The binder covered a surface where strands of the target, an RCK C-terminal domain-containing protein, met helices and loops. This surface was largely hydrophobic, with charged side chains around its rim.

Target sequence: MNVDVTSLPGIGVRKEFSLSKVDRRIGVVDHRDGGTDLIFTKVGDPDTTVQVPLSETEARTLASLLGAPQLVAQLREEHRELDGVSTRSLPVPPNSPYAGRRLGETEMRTRTRSSIVAVLRAGQVHASPGPEFEFVGGDMVVVVGTNAGLDAAAAILSDG

Starting design, an 88-residue minibinder: NEENKIEKKAHRVVLKLLKYQFEQLLEDANGEDEEEIKEYLEELEKLEKLVEENADEDDDDEEEFFEEVKKKIKKFIKAIKKFALRNQ

The predicted pose of the binder on its target:
Amino acid sequence: MNVDVTSLPGIGVRKEFSLSKVDRRIGVVDHRDGGTDLIFTKVGDPDTTVQVPLSETEARTLASLLGAPQLVAQLREEHRELDGVSTRSLPVPPNSPYAGRRLGETEMRTRTRSSIVAVLRAGQVHASPGPEFEFVGGDMVVVVGTNAGLDAAAAILSDG
Amino acid sequence: NEENKIEKKAHRVVLKLLKYQFEQLLEDANGEDEEEIKEYLEELEKLEKLVEENADEDDDDEEEFFEEVKKKIKKFIKAIKKFALRNQ
């Protein structure tokens, strides 16, 4: 796959490539000020370019959603309940009381008897994070517990 | 007991995630790193098998096993961090 990189003087860098399943191009514009636009173009027709600005949190959330399909498929087997225990991916919403706070502040094990086994951030896996790990809005937290424990964990991450 | 079942499943999930990370590193690896990453993958797959063989058993002395699994997980995480820095 060939990624085309174009410098936009005074603005940033445009990175794009052609899709294999449809006749379209997809890409991003990485702005010098740190902003990111998501772009879509019909091949051969640049006037059809759709540009969707993303906040930093939205870009991180999208990257996590686009994480490796193999990882998602592997974790799906673990989402099945076995002996009352399952695995769930739980969001840290942008307005979470824990956005910007440490994992240990949730007291997740004590409050829910659930175990945080990973955080997915911007397409990256942070396995076995310690209590000092700081959450960011848009994180996806992988948690193992009972259904009741996982329900409580989701409520903690969203409401406190 | 329920706490042990959660711990066993947590270790299984962590090991699957680490395996995924090593496989991603292997795709981009060159030279000596490729062989070293393959060795870590072999070690990880053996640990997955050991944890899987323990998943459905009632073991009173599992604390020692869990501590060994945690030690190995820390080793794998350090290795992933090392290779990630080299491949950037």

The first of the binder's three helices lay along this surface, from E2 beside target T146 to Q21 at target V125. All structures and outcomes here were computed rather than measured, and real binding may differ.

## Trial 1

As a result of K5->N + Q21->T, predicted affinity fell sharply, and the starting design remained the baseline. In helix 1, K5 had rested against target D83, while Q21 had packed on target V125 and hydrogen-bonded to its backbone. Both shorter replacements only grazed the target, so lost reach may have mattered at either position.

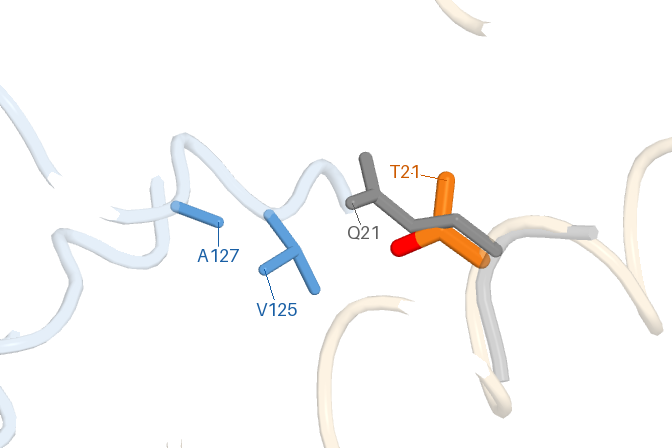
Q21->T near target V125 and A127, with the old side chain gray, the new one orange and target residues blue. These views use one predicted model apiece and draw its polar contacts as dashes; the text follows the consensus of the predictions, so the two can differ.

## Trial 2

The verdict on E2->I + I77->V was improved predicted binding, and this became the baseline. I2 lay against target T146 as E2 had, perhaps suiting its methyl group better. In helix 3, V77 brushed target A127 and S128 much like I77. Binder E3 gained a salt bridge to target R113, while binder Y20 left V125. Neither edit could be credited alone.

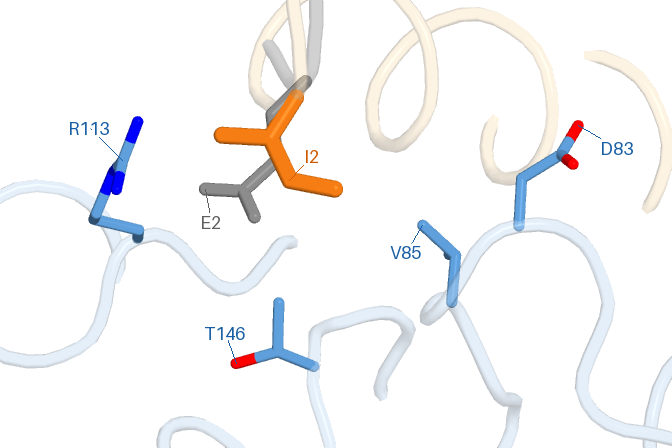
E2->I with target D83, V85, R113 and T146.

## Trial 3

Note: K9->V + V13->I was expected to leave the complex about as stable, so the baseline stayed. K9 had hydrogen-bonded to the backbone of target E78, R80 and V85; V9 simply packed against L82, V85 and V144. I13 kept target V117 and exchanged E78 for L75, H79 and T87. Hydrophobic contact may have offset the lost polar bonds.

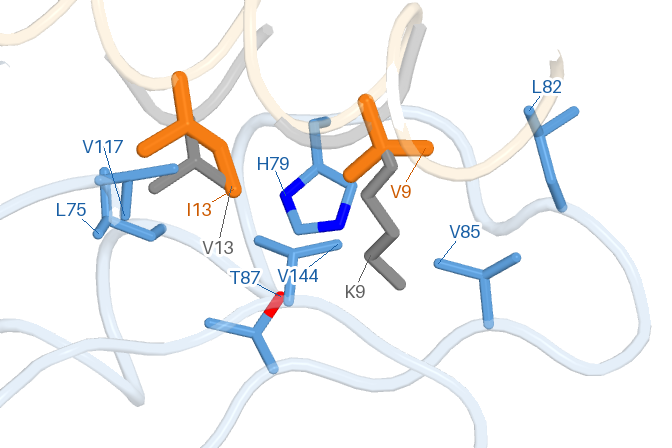
K9->V + V13->I with target L75, H79, L82, V85, T87, V117 and V144.

## Trial 4

With L17->E + V77->I, predicted affinity dropped steeply, and the pair was discarded. L17 had nestled against target L71 and L75, but the variant could not be placed reliably on the target. Since I77 had been tolerated in the starting design, the likelier cause was a charge introduced among those leucines.

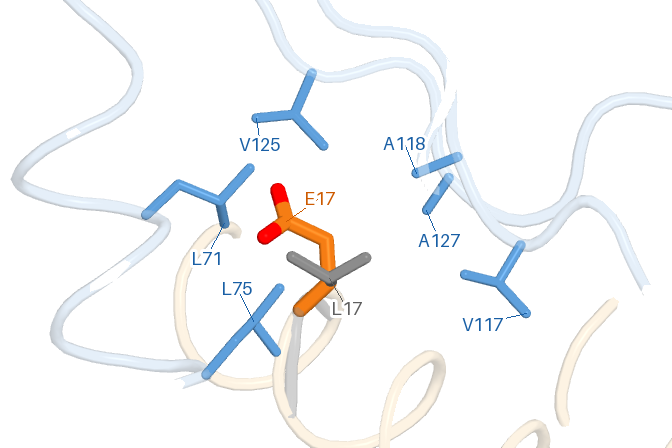
L17->E laid onto the earlier design's pose, with target L71, L75, V117, A118, V125 and A127.

## Trial 5

The verdict on V14->I + N54->F was unchanged predicted binding, and neither was kept. I14 retained valine's contact with target V117 and extended to S128, so an extra carbon appeared to fit. Position 54, in helix 2, made no lasting target contact with either side chain.

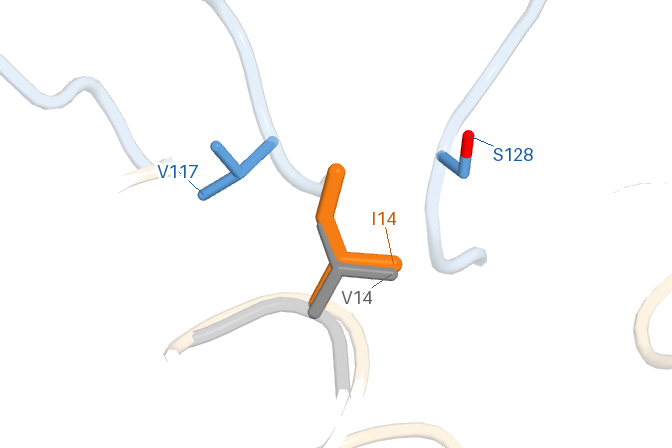
V14->I with target V117 and S128.

## Trial 6

Note: K9->H + Y20->F was expected to make little difference to the complex, and the baseline stood. H9 gave up lysine's backbone bonds but hydrogen-bonded to target T87 and packed against H79, V85 and V144. Where Y20 had skimmed target Q70 and Q74, F20 settled onto G67, A68, L71 and V125. That nonpolar patch suited a phenyl ring chemically, yet the pair brought no net gain.

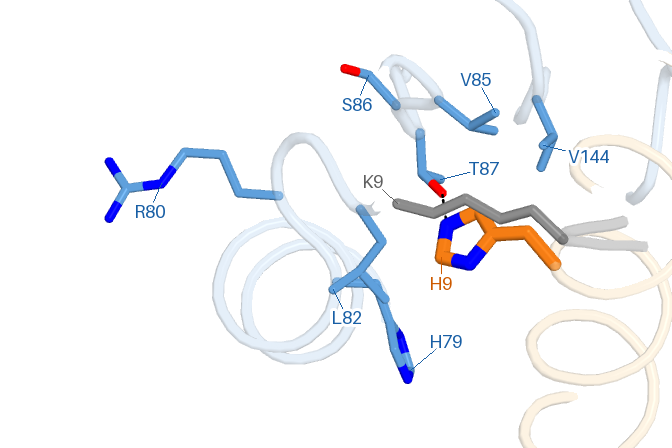
K9->H with target H79, R80, L82, V85, S86, T87 and V144.

## Trial 7

After E3->Y + K5->R, predicted affinity held, and the baseline was retained. Y3 still leaned on target R113, with a hydrogen bond replacing the salt bridge. R5 hydrogen-bonded to the backbone of target D83, the residue K5 had touched. Both rim positions seemed to accept another side chain that engaged the same partner.

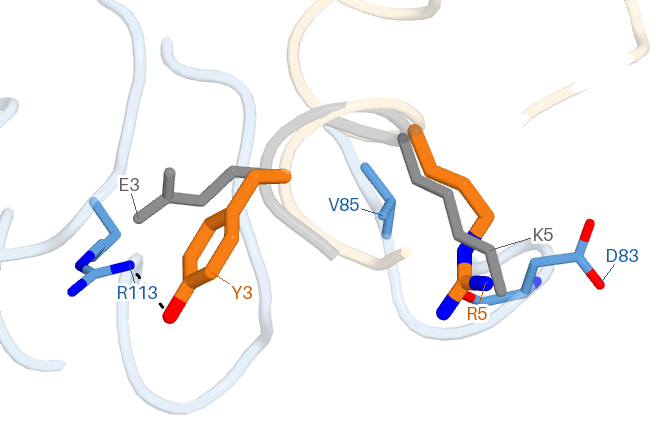
K5->R + E3->Y with target D83, V85 and R113.

## Trial 8

The verdict on E3->D + K9->V was stronger predicted binding, making this the new baseline. The shorter D3 preserved the salt bridge to target R113. V9 traded lysine's backbone bonds for nonpolar packing on target H79, V85 and V144.

Farther along the binder helix, K16 met target L75, Y20 regained V125, and Q21 added a hydrogen bond to the A127 backbone. Binder E7 and R12 lost their salt bridges to R109 and E78. The helix may have seated better overall, but V9 had brought no gain alongside I13, so the credit stayed with the pair.

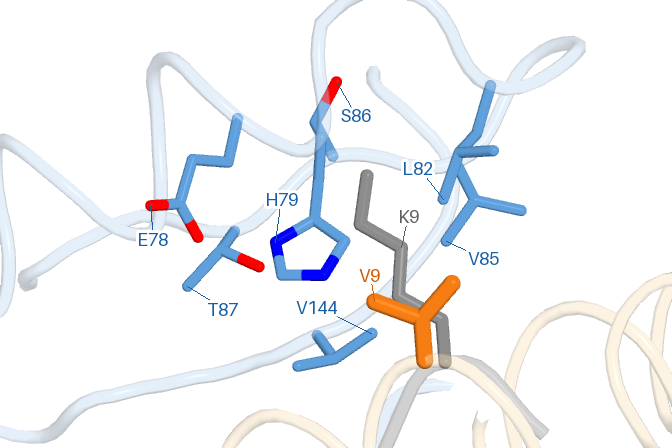
K9->V with target E78, H79, L82, V85, S86, T87 and V144.

## Trial 9

Note: V14->I + Q21->L was expected to leave the complex's strength much the same, and neither was adopted. I14 again touched target V117 and S128. L21 stayed against target V125 but could not make glutamine's backbone hydrogen bonds. Set beside the poorly reaching T21, this suggested that covering V125 mattered more than those bonds.

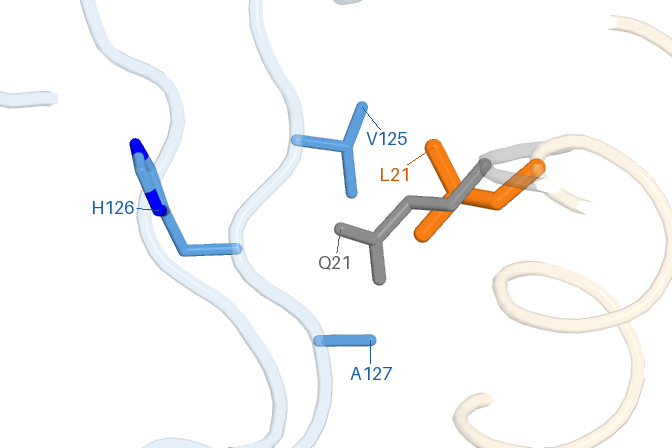
Q21->L with target V125, H126 and A127.

## Trial 10

Following R12->K + N87->Q, predicted affinity was steady, and the baseline stayed. R12 had only brushed target H79 and L82, and K12 brushed H79 while keeping the positive charge. Position 87, in helix 3, had no stable target contact before or after.

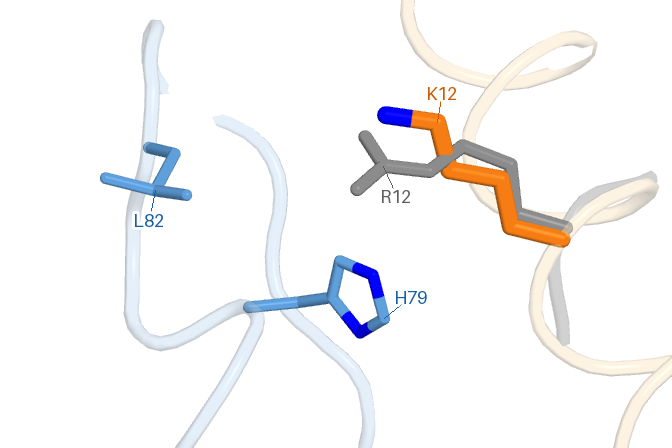
R12->K with target H79 and L82.

## Trial 11

The verdict on E35->K + E45->A was no real change in predicted binding, so both were dropped. These helix 2 positions did not engage the target, which probably explained why reversing one charge and removing another mattered so little.

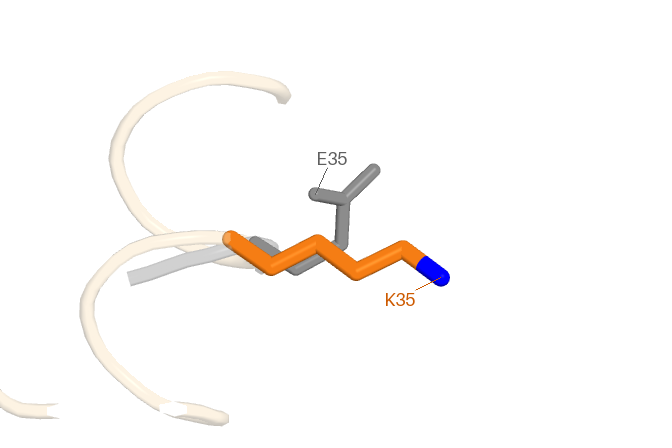
E35->K, with no target residue close enough to draw.

## Trial 12

Note: L18->F + K81->M was expected to weaken the complex greatly, and the baseline was kept. L18 had packed against target A127, and F18 also reached S128. In helix 3, M81 lost lysine's faint contact with target E132. Crowding by the ring or loss of a favorable charge was possible, but the contacts did not explain so large a drop.

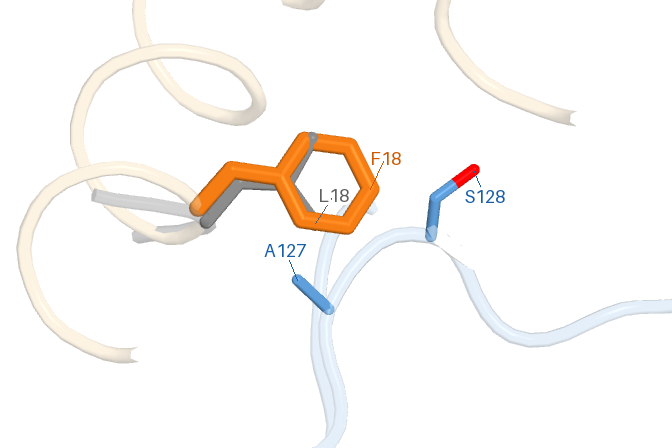
L18->F with target A127 and S128.

## Trial 13

As a result of I6->Y + V9->Q, predicted affinity decreased sharply, and the pair was rejected. I6 had fitted against target V85, V144 and G145; Y6 lay instead against R109, R113, S114 and S115, perhaps too large for the original site. Q9 kept target V85 and V144 but exchanged H79 for E81. Binder Y20 and Q21 also lost contacts. Position 9 had tolerated polar lysine and histidine, which made Y6 the stronger suspect.

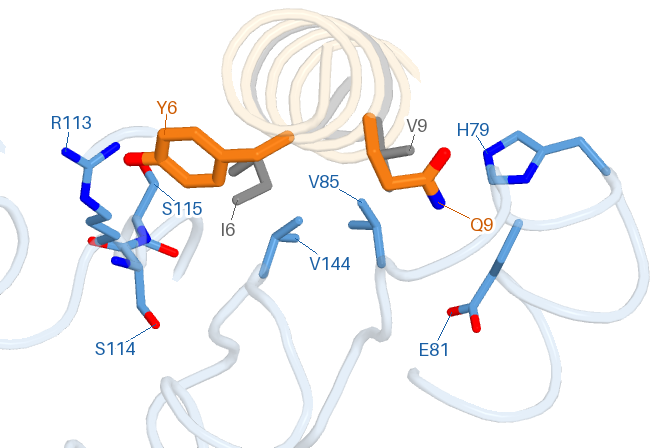
I6->Y + V9->Q with target H79, E81, V85, R113, S114, S115 and V144.

## Trial 14

The verdict on I2->V + D3->G was reduced predicted binding, so the baseline stood. V2 scarcely reached target T146, and G3 had no side chain to pair with R113. Binder A10 and L17 also lost contact with V144 and V125, respectively. Both edits loosened the start of helix 1, and glycine may also have made it more flexible.

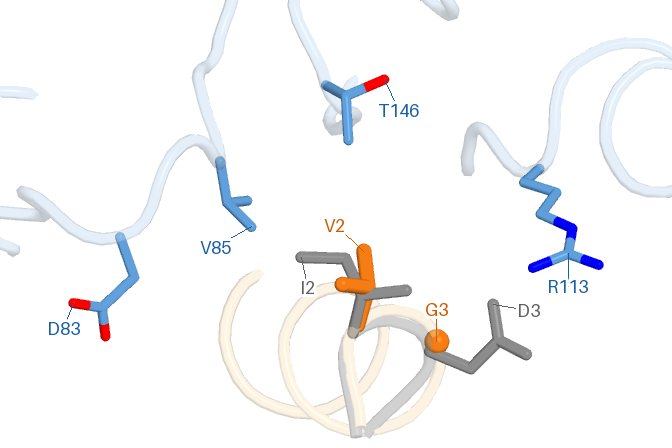
I2->V + D3->G with target D83, V85, R113 and T146.

## Trial 15

Note: K5->Q + V14->F was expected to weaken the complex substantially, and neither was carried forward. Q5 lost lysine's salt bridge to target D83 and rested on L82. F14 touched target V117 and S128, as the tolerated I14 had, but binder A10 came off V144 and Y20 off A68 and V125. The ring may have displaced the helix, though its effect could not be separated from the lost charge.

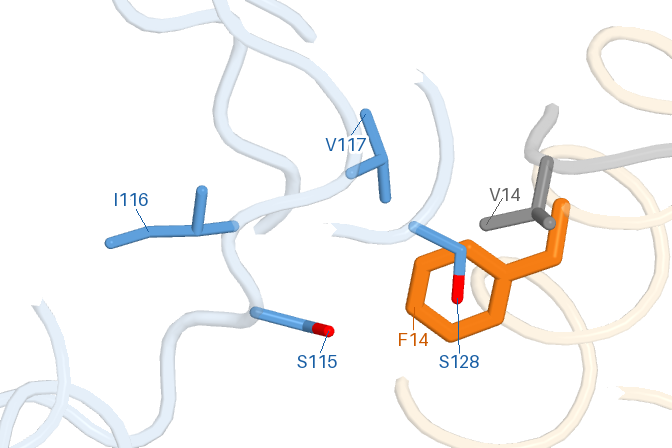
V14->F with target S115, I116, V117 and S128.

## Trial 16

With V13->I + E67->D, predicted affinity held, and the baseline remained. I13 kept target V117 and added H79 and T87, while position 67 in helix 3 stayed clear of the target. As in trial 3, there seemed to be room for isoleucine but no evident benefit.

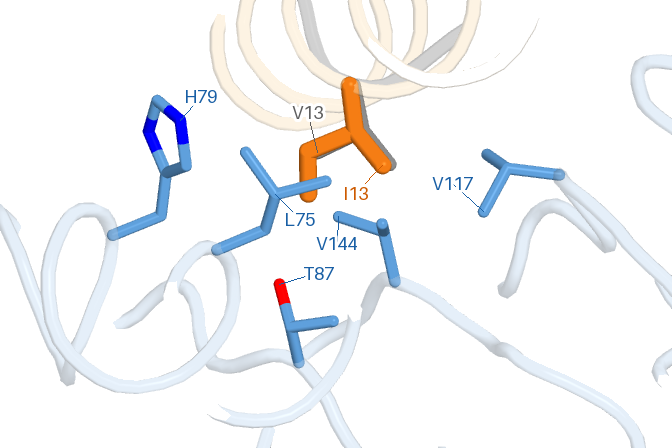
V13->I with target L75, H79, T87, V117 and V144.

## Trial 17

The verdict on R12->S + V77->A was weaker predicted binding, and both were discarded. S12 formed a hydrogen bond to target H79, which arginine had only grazed, while A77 lost valine's light touch on target A127 and S128. The contacts left the decline unclear; serine's lower helix propensity or thinner packing around position 77 may have contributed.

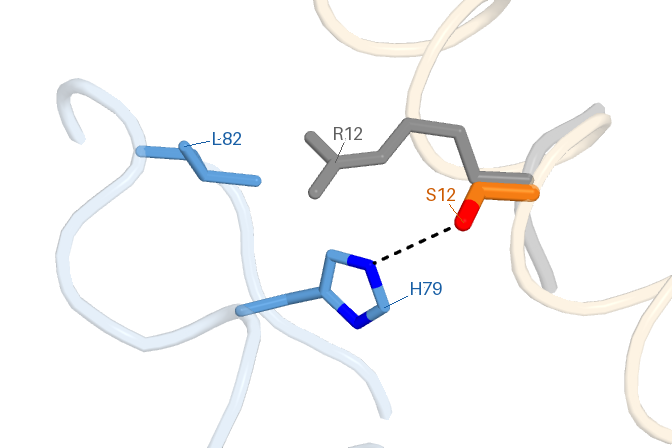
R12->S with target H79 and L82.

## Trial 18

Note: E48->Q + F83->I was expected to leave the complex essentially as stable, so the baseline stayed. Neither position 48 in helix 2 nor position 83 in helix 3 held a target contact. Binder V9 picked up target L82 and K16 formed a salt bridge with E78, without apparent benefit.

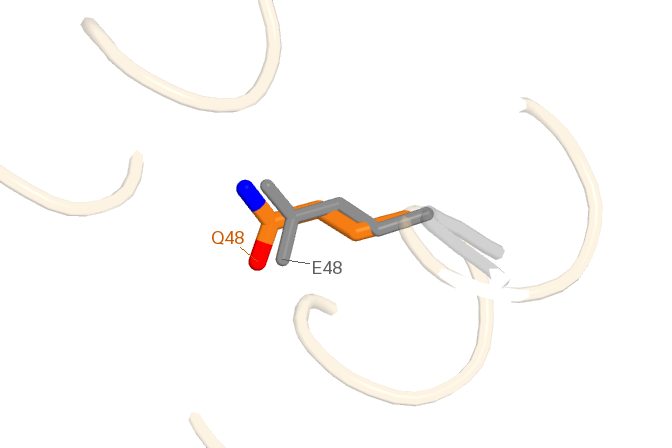
E48->Q, with no target residue close enough to draw.

## What the target wants

The best design came from trial 8 and carried E2->I + E3->D + K9->V + I77->V. It had a confidently modelled interface and better predicted binding than the start.

Final sequence: NIDNKIEKVAHRVVLKLLKYQFEQLLEDANGEDEEEIKEYLEELEKLEKLVEENADEDDDDEEEFFEEVKKKIKKFVKAIKKFALRNQ

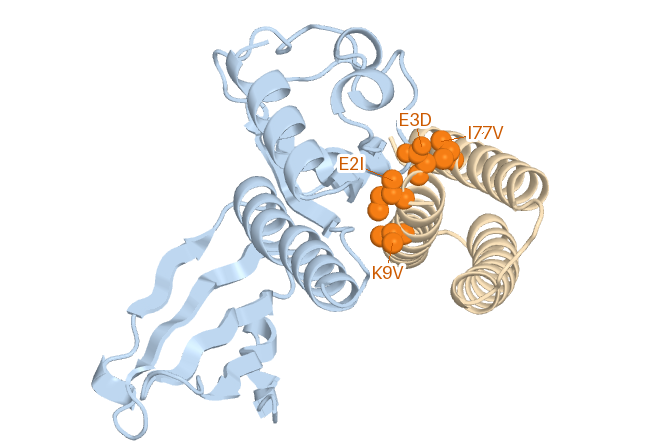
The final complex, with the target pale blue, the binder pale orange and side chains that differ from the start as orange spheres.

The predictions favored a helix with a face of small to medium hydrophobic side chains. Binder I6, V9 and A10 gathered around target V144, V13 and V14 covered V117, L17 met L71, L75 and V125, and L18 lay on A127. Position 9 was fairly permissive, and positions 13 and 14 accepted isoleucine. Position 20 suited an aromatic ring near target A68 and L71, and position 21 glutamine or leucine reaching V125.

At the rim, the predictions favored isoleucine at position 2 against target T146, an acid or tyrosine at 3 for R113, and a basic residue at 5 for D83. Edits away from the interface offered no gain.

The changes to avoid were a charge at 17, aromatic bulk at 6, 14 or 18, a neutral amide at 5, and trimming to valine at 2, glycine at 3, serine at 12, threonine at 21 or alanine at 77. Each appeared in a pair predicted to bind less well, so its individual cost remained an inference.